# Shaping a helical minibinder against a PadR family regulator

This site on a PadR family transcriptional regulator from Mycobacteriales mixes two kinds of chemistry. Tryptophans, aliphatic side chains and a proline-containing loop offer nonpolar surface, but acidic residues and arginines lie among them. A binder has to cover the greasy parts without cutting those charges off from water or a partner.

Target sequence: MAIPTTRMLVLAVVRILQPVHGYDVRRELLAWQAETWANVKPGSVYGALNTLQREGLIEVEGVGQDGARPERTTYRITTEGERQFGDMVREAVWSTERPKNPYLASVALMPHLPREEVVAALRARILKFEAELSQWRREEQRILEGSGNPAEGDPYHVADAVRLSADHIEADLNWSRKTLARIESGELDVWSGSHWNIGTVDAAGVPASGTARARQRAGGTARTREREV

Starting binder sequence: MSNSEFYSEFYDNAPPGETAAERYQRYKAAMKEFAKEQAAEVERLREAGDHEEADRLAREFYLFWAFITFMMFMGYMGANQ

In silico complex, binder last:
């Protein structure tokens, strides 16, 4: 079972920023938008801190009595925390788990919309992804042209993360362009009522049109059927 | 100053209403100055013959910079979708 990303990143933030308040850990993960790109659940950050502390991976900084509330508690990583952080990072780097693609549900449901609405949606999708791809590629190039040190640049592996994101956008863009072209040419047609011919039987109990079934082309799609036009 | 002290000061100096893009740019400017301080301390340690401590400081600073810059960049890009 994969380690929850929230647990790993909370431990990482403590390790890097220690000594650090629990409130600050949650605040920074929110400011970094970790919910959107890493699926960090903001509501579980304090729970993760408590669990990490109970497990002995982090500890309260300092000595004496601490009457502060948990979000005011200052943490640092323990020796066992360092060891398990290394294990978490190793598991994450070795992972080949594929991300979910919820747009596949949108593809499954396209026949429920008018053809021209799907065309319009794909055109809008293409324009948006062209702009996004351009932005990501500019950032990739900027980082690669930089020094790769803190004086005049960003760490180069940020460019590799940017390229990963850009390559996914480009794949979606290429899919969108091809799908739009197939709809417009008639190769993909799931909207025409004439494509709902599911077969017939001849009057005398022989399959209908058993000798003349040739009017339908391959592919059961609507007006954009690949082989109809 | 330590990495955590730098980050605490950077946070405490945030202007009201700072956008994610403004935060990213302010972070980069602050980090550039902090990096100069760390490079100077690394050089001082090497000149004093303390090569193990110099390497340790350089490595810990590099890891801090690499992680925080990555996170700041992702926050910036997430806000600019």
């Amino acid at each position: 079972m994969a380690i929850p990303t929230t647990r790993m990143l909370v431990l990482a933030v403590v390790r890097i920023l220690q000594p650090v308040h629990g409130y600050d850990v949650r605040r920074e993960l929110l400011a970094w938008q970790a919910e959107t790109w890493a699926n960090v659940k903001p509501g579980s950050v304090y729970g993760a801190l408590n669990t990490l502390q109970r497990e002995g991976l982090i500890e309260v900084e300092g000595v004496g009595q601490d009457g502060a509330r948990p979000e005011r508690t200052t943490y640092r990583i323990t020796t066992e925390g360092e060891r398990q952080f290394g294990d978490m990072v190793r598991e994450a780097v070795w992972s080949t788990e594929r991300p979910k693609n919820p747009y596949l549900a949108s593809v499954a449901l396209m026949p429920h919309l008018p053809r021209e609405e799907v065309v319009a949606a794909l055109r809008a999708r293409i324009l948006k992804f062209e702009a996004e791809l351009s932005q990501w590629r500019r950032e990739e190039q900027r980082i690669l042209e930089g020094s790769g040190n803190p004086a005049e640049g960003d760490p180069y592996h940020v460019a590799d993360a940017v390229r990963l994101s850009a390559d996914h956008i480009e794949a979606d863009l290429n899919w969108s362009r091809k799908t739009l072209a197939r709809i417009e040419s008639g190769e993909l047609d799931v909207w025409s009522g004439s494509h709902w011919n599911i077969g017939t039987v001849d009057a005398a109990g022989v399959p209908a049109s058993g000798t003349a079934r040739a009017r339908q082309r391959a592919g059961g799609t609507a007006r954009t059927r690949e082989r109809e036009v | 100053m330590s990495n955590s002290e730098f980050y605490s000061e950077f946070y405490d100096n945030a202007p009201p209403g700072e956008t994610a893009a403004e935060r990213y740019q302010r972070y980069k400017a602050a980090m550039k100055e902090f990096a100069k301080e760390q490079a100077a301390e690394v050089e001082r340690l090497r000149e004093a013959g303390d090569h193990e401590e110099a390497d340790r400081l350089a490595r810990e600073f590099y890891l801090f910079w690499a992680f925080i810059t990555f996170m700041m960049f992702m926050g910036y890009m997430g806000a600019n979708q």

The binder has 81 residues in three helices, with helix 3 supplying most of the interface. All structures and binding effects here are computed rather than measured, so they may be mistaken.

## 1. A66G/I68A

Trimming two side chains on the binder's helix 3 with A66G/I68A has a strongly negative predicted effect. A66 originally rests against target P155, and I68 against target I16 and W32, but the variant cannot be placed reliably. Lost nonpolar surface and a helix loosened by glycine could both contribute. The starting sequence remains the working design.

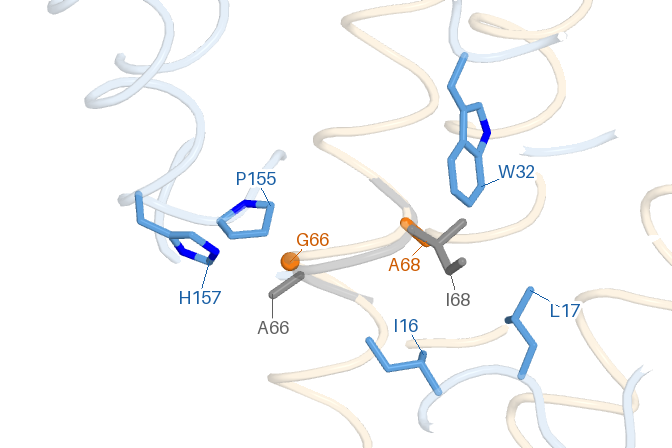
I68A and A66G near target I16, L17, W32, P155 and H157, with old side chains gray, new ones orange and target residues blue. Each close-up shows one of several predicted models, with close polar atoms joined by dashes; the text counts only contacts that most of the models share.

## 2. F67Y

F67Y, also on helix 3, is expected to reduce affinity sharply and is dropped. The phenylalanine sits among target A12, V13, I16 and W32, whereas the tyrosine variant has no convincing binding mode. The added hydroxyl probably finds neither room nor a hydrogen-bond partner in this nonpolar patch.

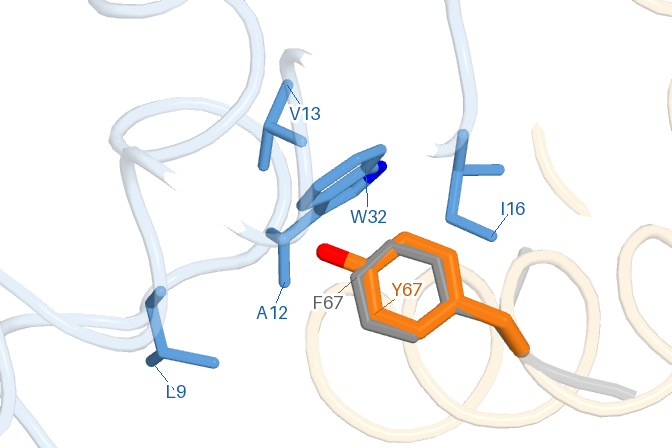
F67Y laid onto the earlier design's pose, with target L9, A12, V13, I16 and W32.

## 3. K28R/F73K

For K28R/F73K the predicted effect is negative, and neither substitution is kept. On helix 2, R28 preserves the lysine's salt bridge to target D154 and adds a hydrogen bond to the target's G153 backbone. On helix 3, K73 pairs with target E139 and D154 but gives up the ring's contact with target V162. The bridge from binder R23 to target E28 also disappears. The new ion pairs may not repay the cost of putting a charge beside target V158, though the two substitutions cannot be separated.

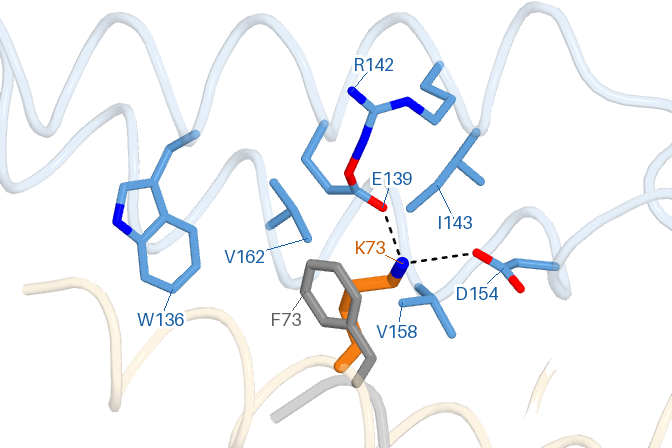
F73K with target residues including E139, D154, V158 and V162.

## 4. M72L

The helix 3 substitution M72L is expected to reduce affinity, so methionine stays. M72 only grazes target W32, while leucine settles against it. Elsewhere, binder R23 loses its bridge to target E28, and binder F70 leaves target H157. The branched side chain may shift the interface, but the local contacts alone do not explain the loss.

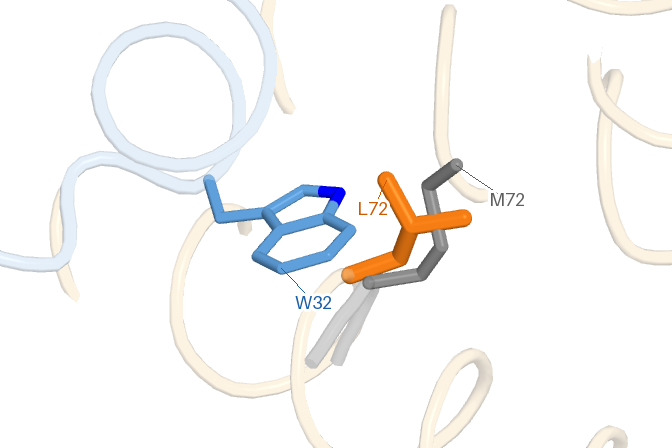
M72L beside target W32.

## 5. F61I/M72V

F61I/M72V has a large negative predicted effect and is set aside. Binder F61 lies against target P150, a favorable pairing of aromatic and proline rings, while I61 finds no lasting contact. V72, like methionine, hardly reaches target W32. Binder K28 also loses target D154, and binder F70 loses target W37. Both new residues are β-branched, so a less stable helix 3 may compound the missing ring.

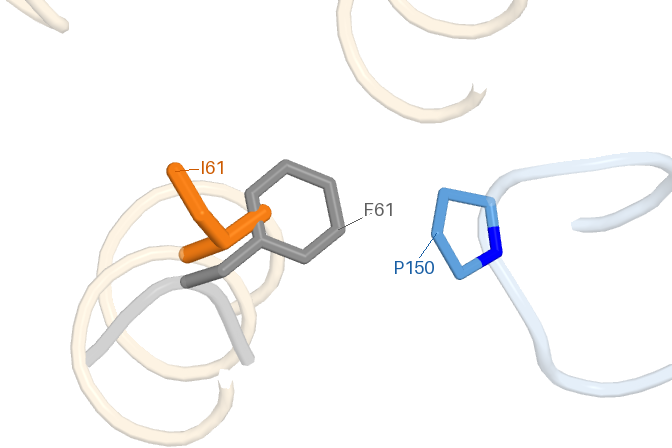
F61I beside target P150.

## 6. G78F

G78F, near the end of helix 3, is expected to enhance affinity and enters the working design. Glycine merely brushes target Q33, but phenylalanine spreads across target Q33, T36, W37 and W136. The ring appears to fill vacant space and cover tryptophan surface without costing any existing contact.

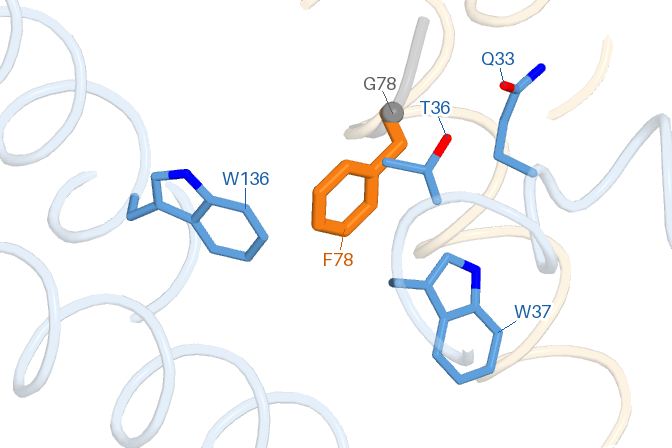
G78F among target Q33, T36, W37 and W136.

## 7. L63I/F78A

With L63I/F78A on helix 3, the predicted effect is negative, and the pair is rejected. I63 meets target I16 more fully than leucine does, but A78 retains only target Q33, releasing T36, W37 and W136. Given the previous step, removal of the ring is the likelier cause.

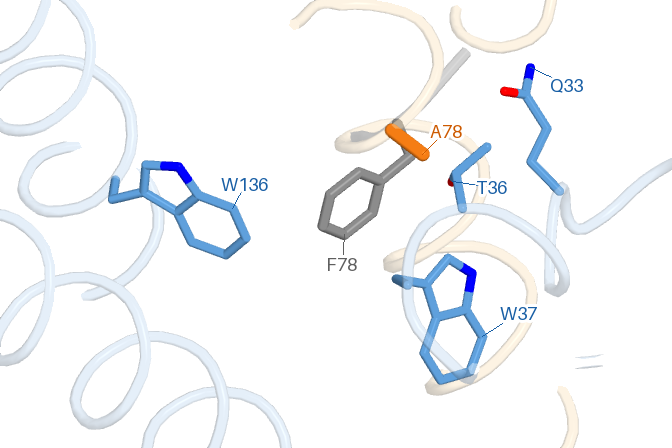
F78A with target Q33, T36, W37 and W136.

## 8. W65Y

W65Y leaves predicted affinity about unchanged. From helix 3, tryptophan lies along the target loop at N149, P150, D154 and P155. Tyrosine keeps the prolines and hydrogen-bonds to the target's G153 backbone, while binder A66 slips off P155. The polar gain plausibly offsets the lost coverage, and the working design keeps W65.

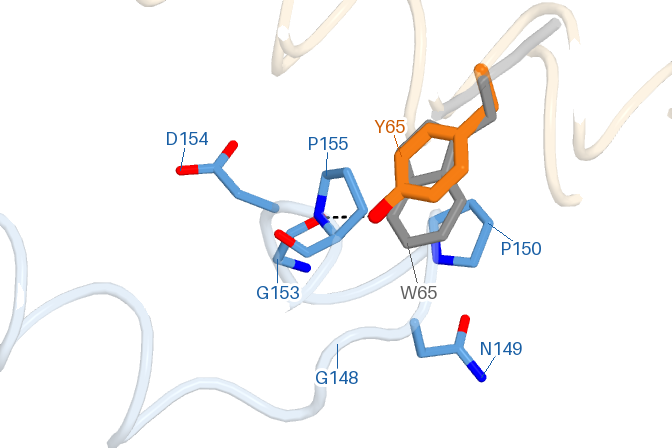
W65Y against target G148, N149, P150, G153, D154 and P155.

## 9. K28Q/A66Y

K28Q/A66Y is expected to reduce affinity greatly and goes no further. Neutral Q28 forfeits the salt bridge to target D154 and has no steady partner. Y66 contacts target P111 instead of P155, while binder I68 and F70 lose target I16 and V158, respectively. This suggests that the bulky ring displaces helix 3, although the lost bridge may matter too.

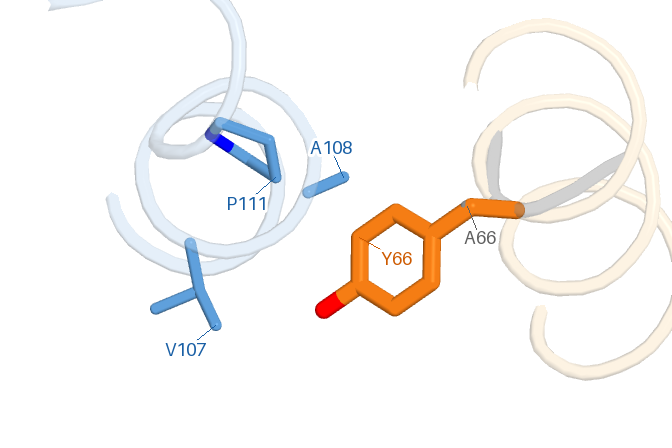
A66Y, with the old binder laid onto the new pose, near target V107, A108 and P111.

## 10. F73I

The predicted effect of F73I is positive, and it joins F78 in the working design. Isoleucine keeps the ring's contacts with target E139 and V158, releases I143 and V162, and picks up D154. Binder A66 loses target P155, but binder K28 moves away from the like charge of target R142 and hydrogen-bonds to the G153 backbone. A compact nonpolar side chain may let this region settle more comfortably.

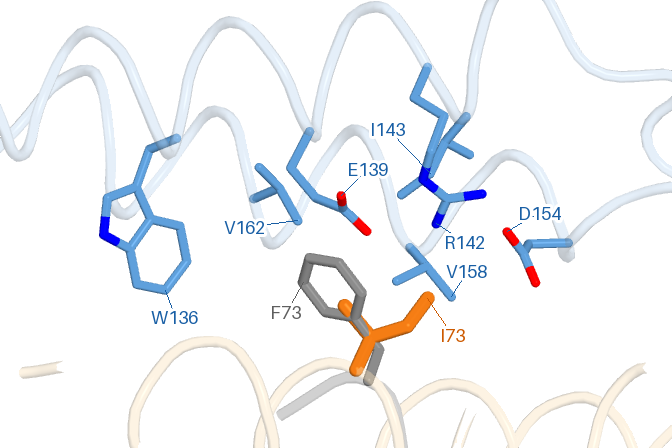
F73I with target residues including E139, I143, D154, V158 and V162.

## 11. L63E

Introducing an acid on helix 3 with L63E has an essentially neutral predicted effect, so leucine stays. L63 only skims target R15 and I16, whereas E63 forms a salt bridge with R15. However, binder E60 loses its own bridge to that arginine, and binder K28 loses target G153 and D154. The new pair seems to replace an interaction rather than add one.

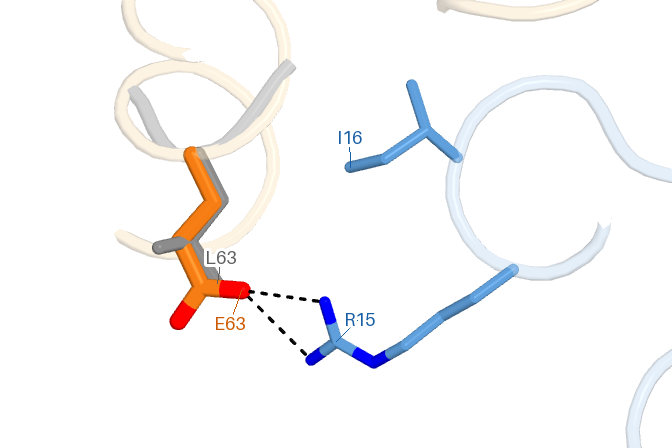
L63E beside target R15 and I16.

## 12. F67M

F67M is expected to reduce affinity and is not adopted. Methionine still reaches target A12, V13 and I16 but misses W32, and binder F64 and I68 both come away from target L17. Together with the tyrosine result, this suggests that the patch favors a flat, wholly nonpolar ring.

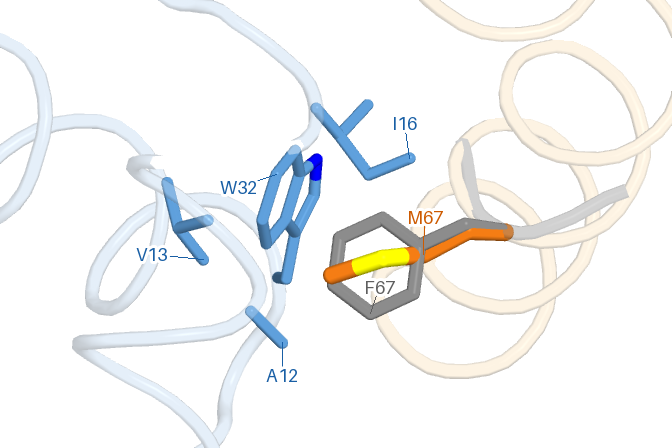
F67M among target A12, V13, I16 and W32.

## 13. Y11R/Y76K

Exchanging two tyrosines through Y11R/Y76K has a positive predicted effect, and both substitutions are carried forward. On helix 1, Y11 hydrogen-bonds to target R27 and leans on R27 and E28; R11 stays beside R27 and forms a salt bridge with target D24. On helix 3, K76 replaces the tyrosine's hydrogen bonds to target E139 and R142 with a salt bridge to E139. Each new cation lies near a target arginine, but pairing with the acids apparently outweighs that repulsion. Neither substitution can be credited alone.

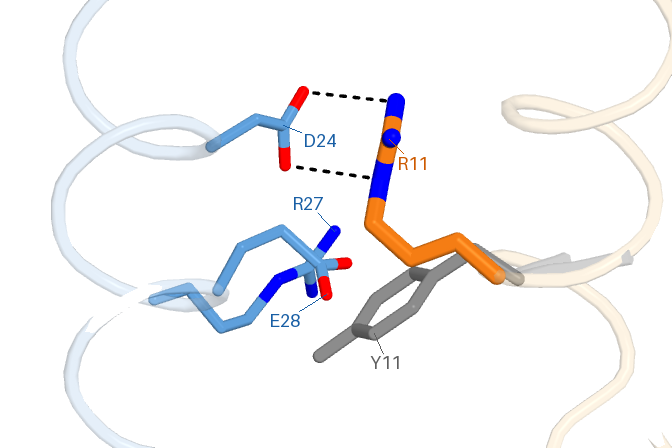
Y11R with target D24, R27 and E28.

## 14. G75L

G75L has a negative predicted effect, and glycine is retained. At G75, the backbone of helix 3 hydrogen-bonds directly to the backbone of target W32. Leucine trades that bond for packing against target W32 and Q33, while binder I68 loses target I16. The side chain probably props apart two chains that glycine allows to approach closely.

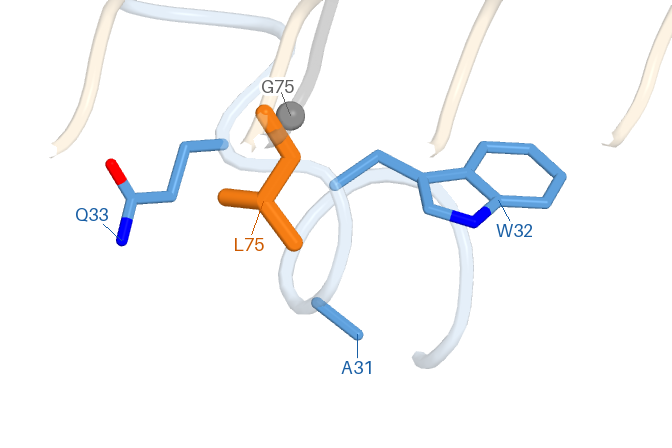
G75L beside target A31, W32 and Q33.

## 15. T69S/Q81R

Little change in affinity is expected from T69S/Q81R, so the working design stands. On helix 3, serine keeps threonine's contact with target P155 but loses D154. At the binder's C-terminus, R81 turns a glancing contact with target E132 into a salt bridge. The effects may cancel, or both may be small, since ion pairs at mobile chain ends often contribute little.

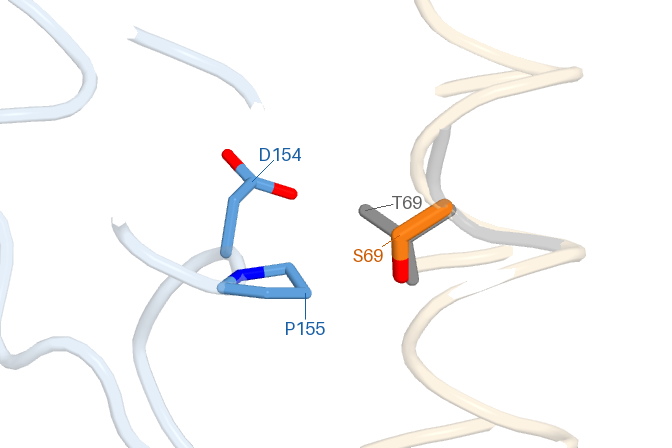
T69S beside target D154 and P155.

## 16. I68V

The predicted effect of I68V is roughly neutral, and isoleucine remains. I68 contacts target I16, L17 and W32, while the shorter valine only just reaches I16 and L17. The thinner packing does not explain this tolerance, but it cautions against blaming the first step on I68A alone.

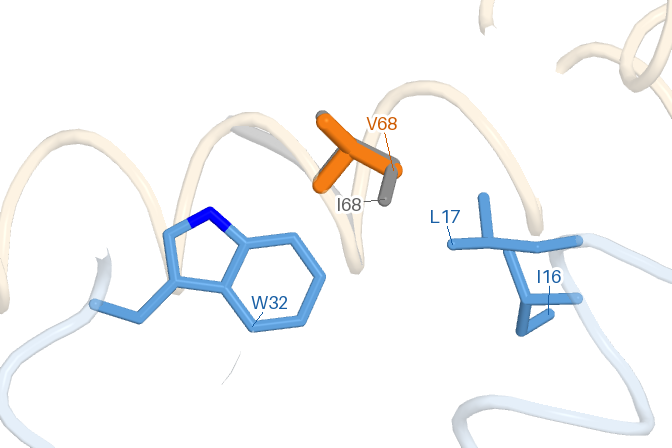
I68V with target I16, L17 and W32.

## The resulting design

The best design carries Y11R/F73I/Y76K/G78F. It has a confidently modelled interface and is expected to bind far better than the starting sequence.

Final binder sequence: MSNSEFYSEFRDNAPPGETAAERYQRYKAAMKEFAKEQAAEVERLREAGDHEEADRLAREFYLFWAFITFMMIMGKMFANQ

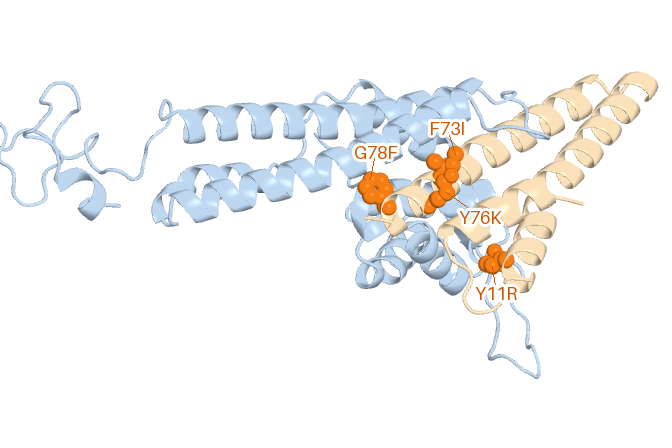
The whole final complex, with the target pale blue, the binder pale orange and side chains that differ from the start as orange spheres.

## What this target wants

The predictions favor a largely nonpolar helix 3 with carefully matched shapes. Phenylalanine suits binder position 67, against target A12, V13, I16 and W32, and position 78, against target W37 and W136. Isoleucine is preferred to phenylalanine at binder 73, and glycine at 75 permits a backbone hydrogen bond. Binder F61 and W65 cover the target's loop prolines, with tyrosine tolerated at 65, as valine is at 68.

Around this core, the favored design pairs binder R11, K28 and K76 with target D24, D154 and E139, and binder R23 and E60 with target E28 and R15. Variants with new salt bridges from positions 63 or 81 bring no predicted gain.

The predictions argue against tyrosine or methionine at binder 67 and leucine at 72 or 75. Less certainly, because these come from paired substitutions, they also discourage glycine or a bulky ring at 66, lysine at 73, removing the charge at 28 and losing the ring at 61.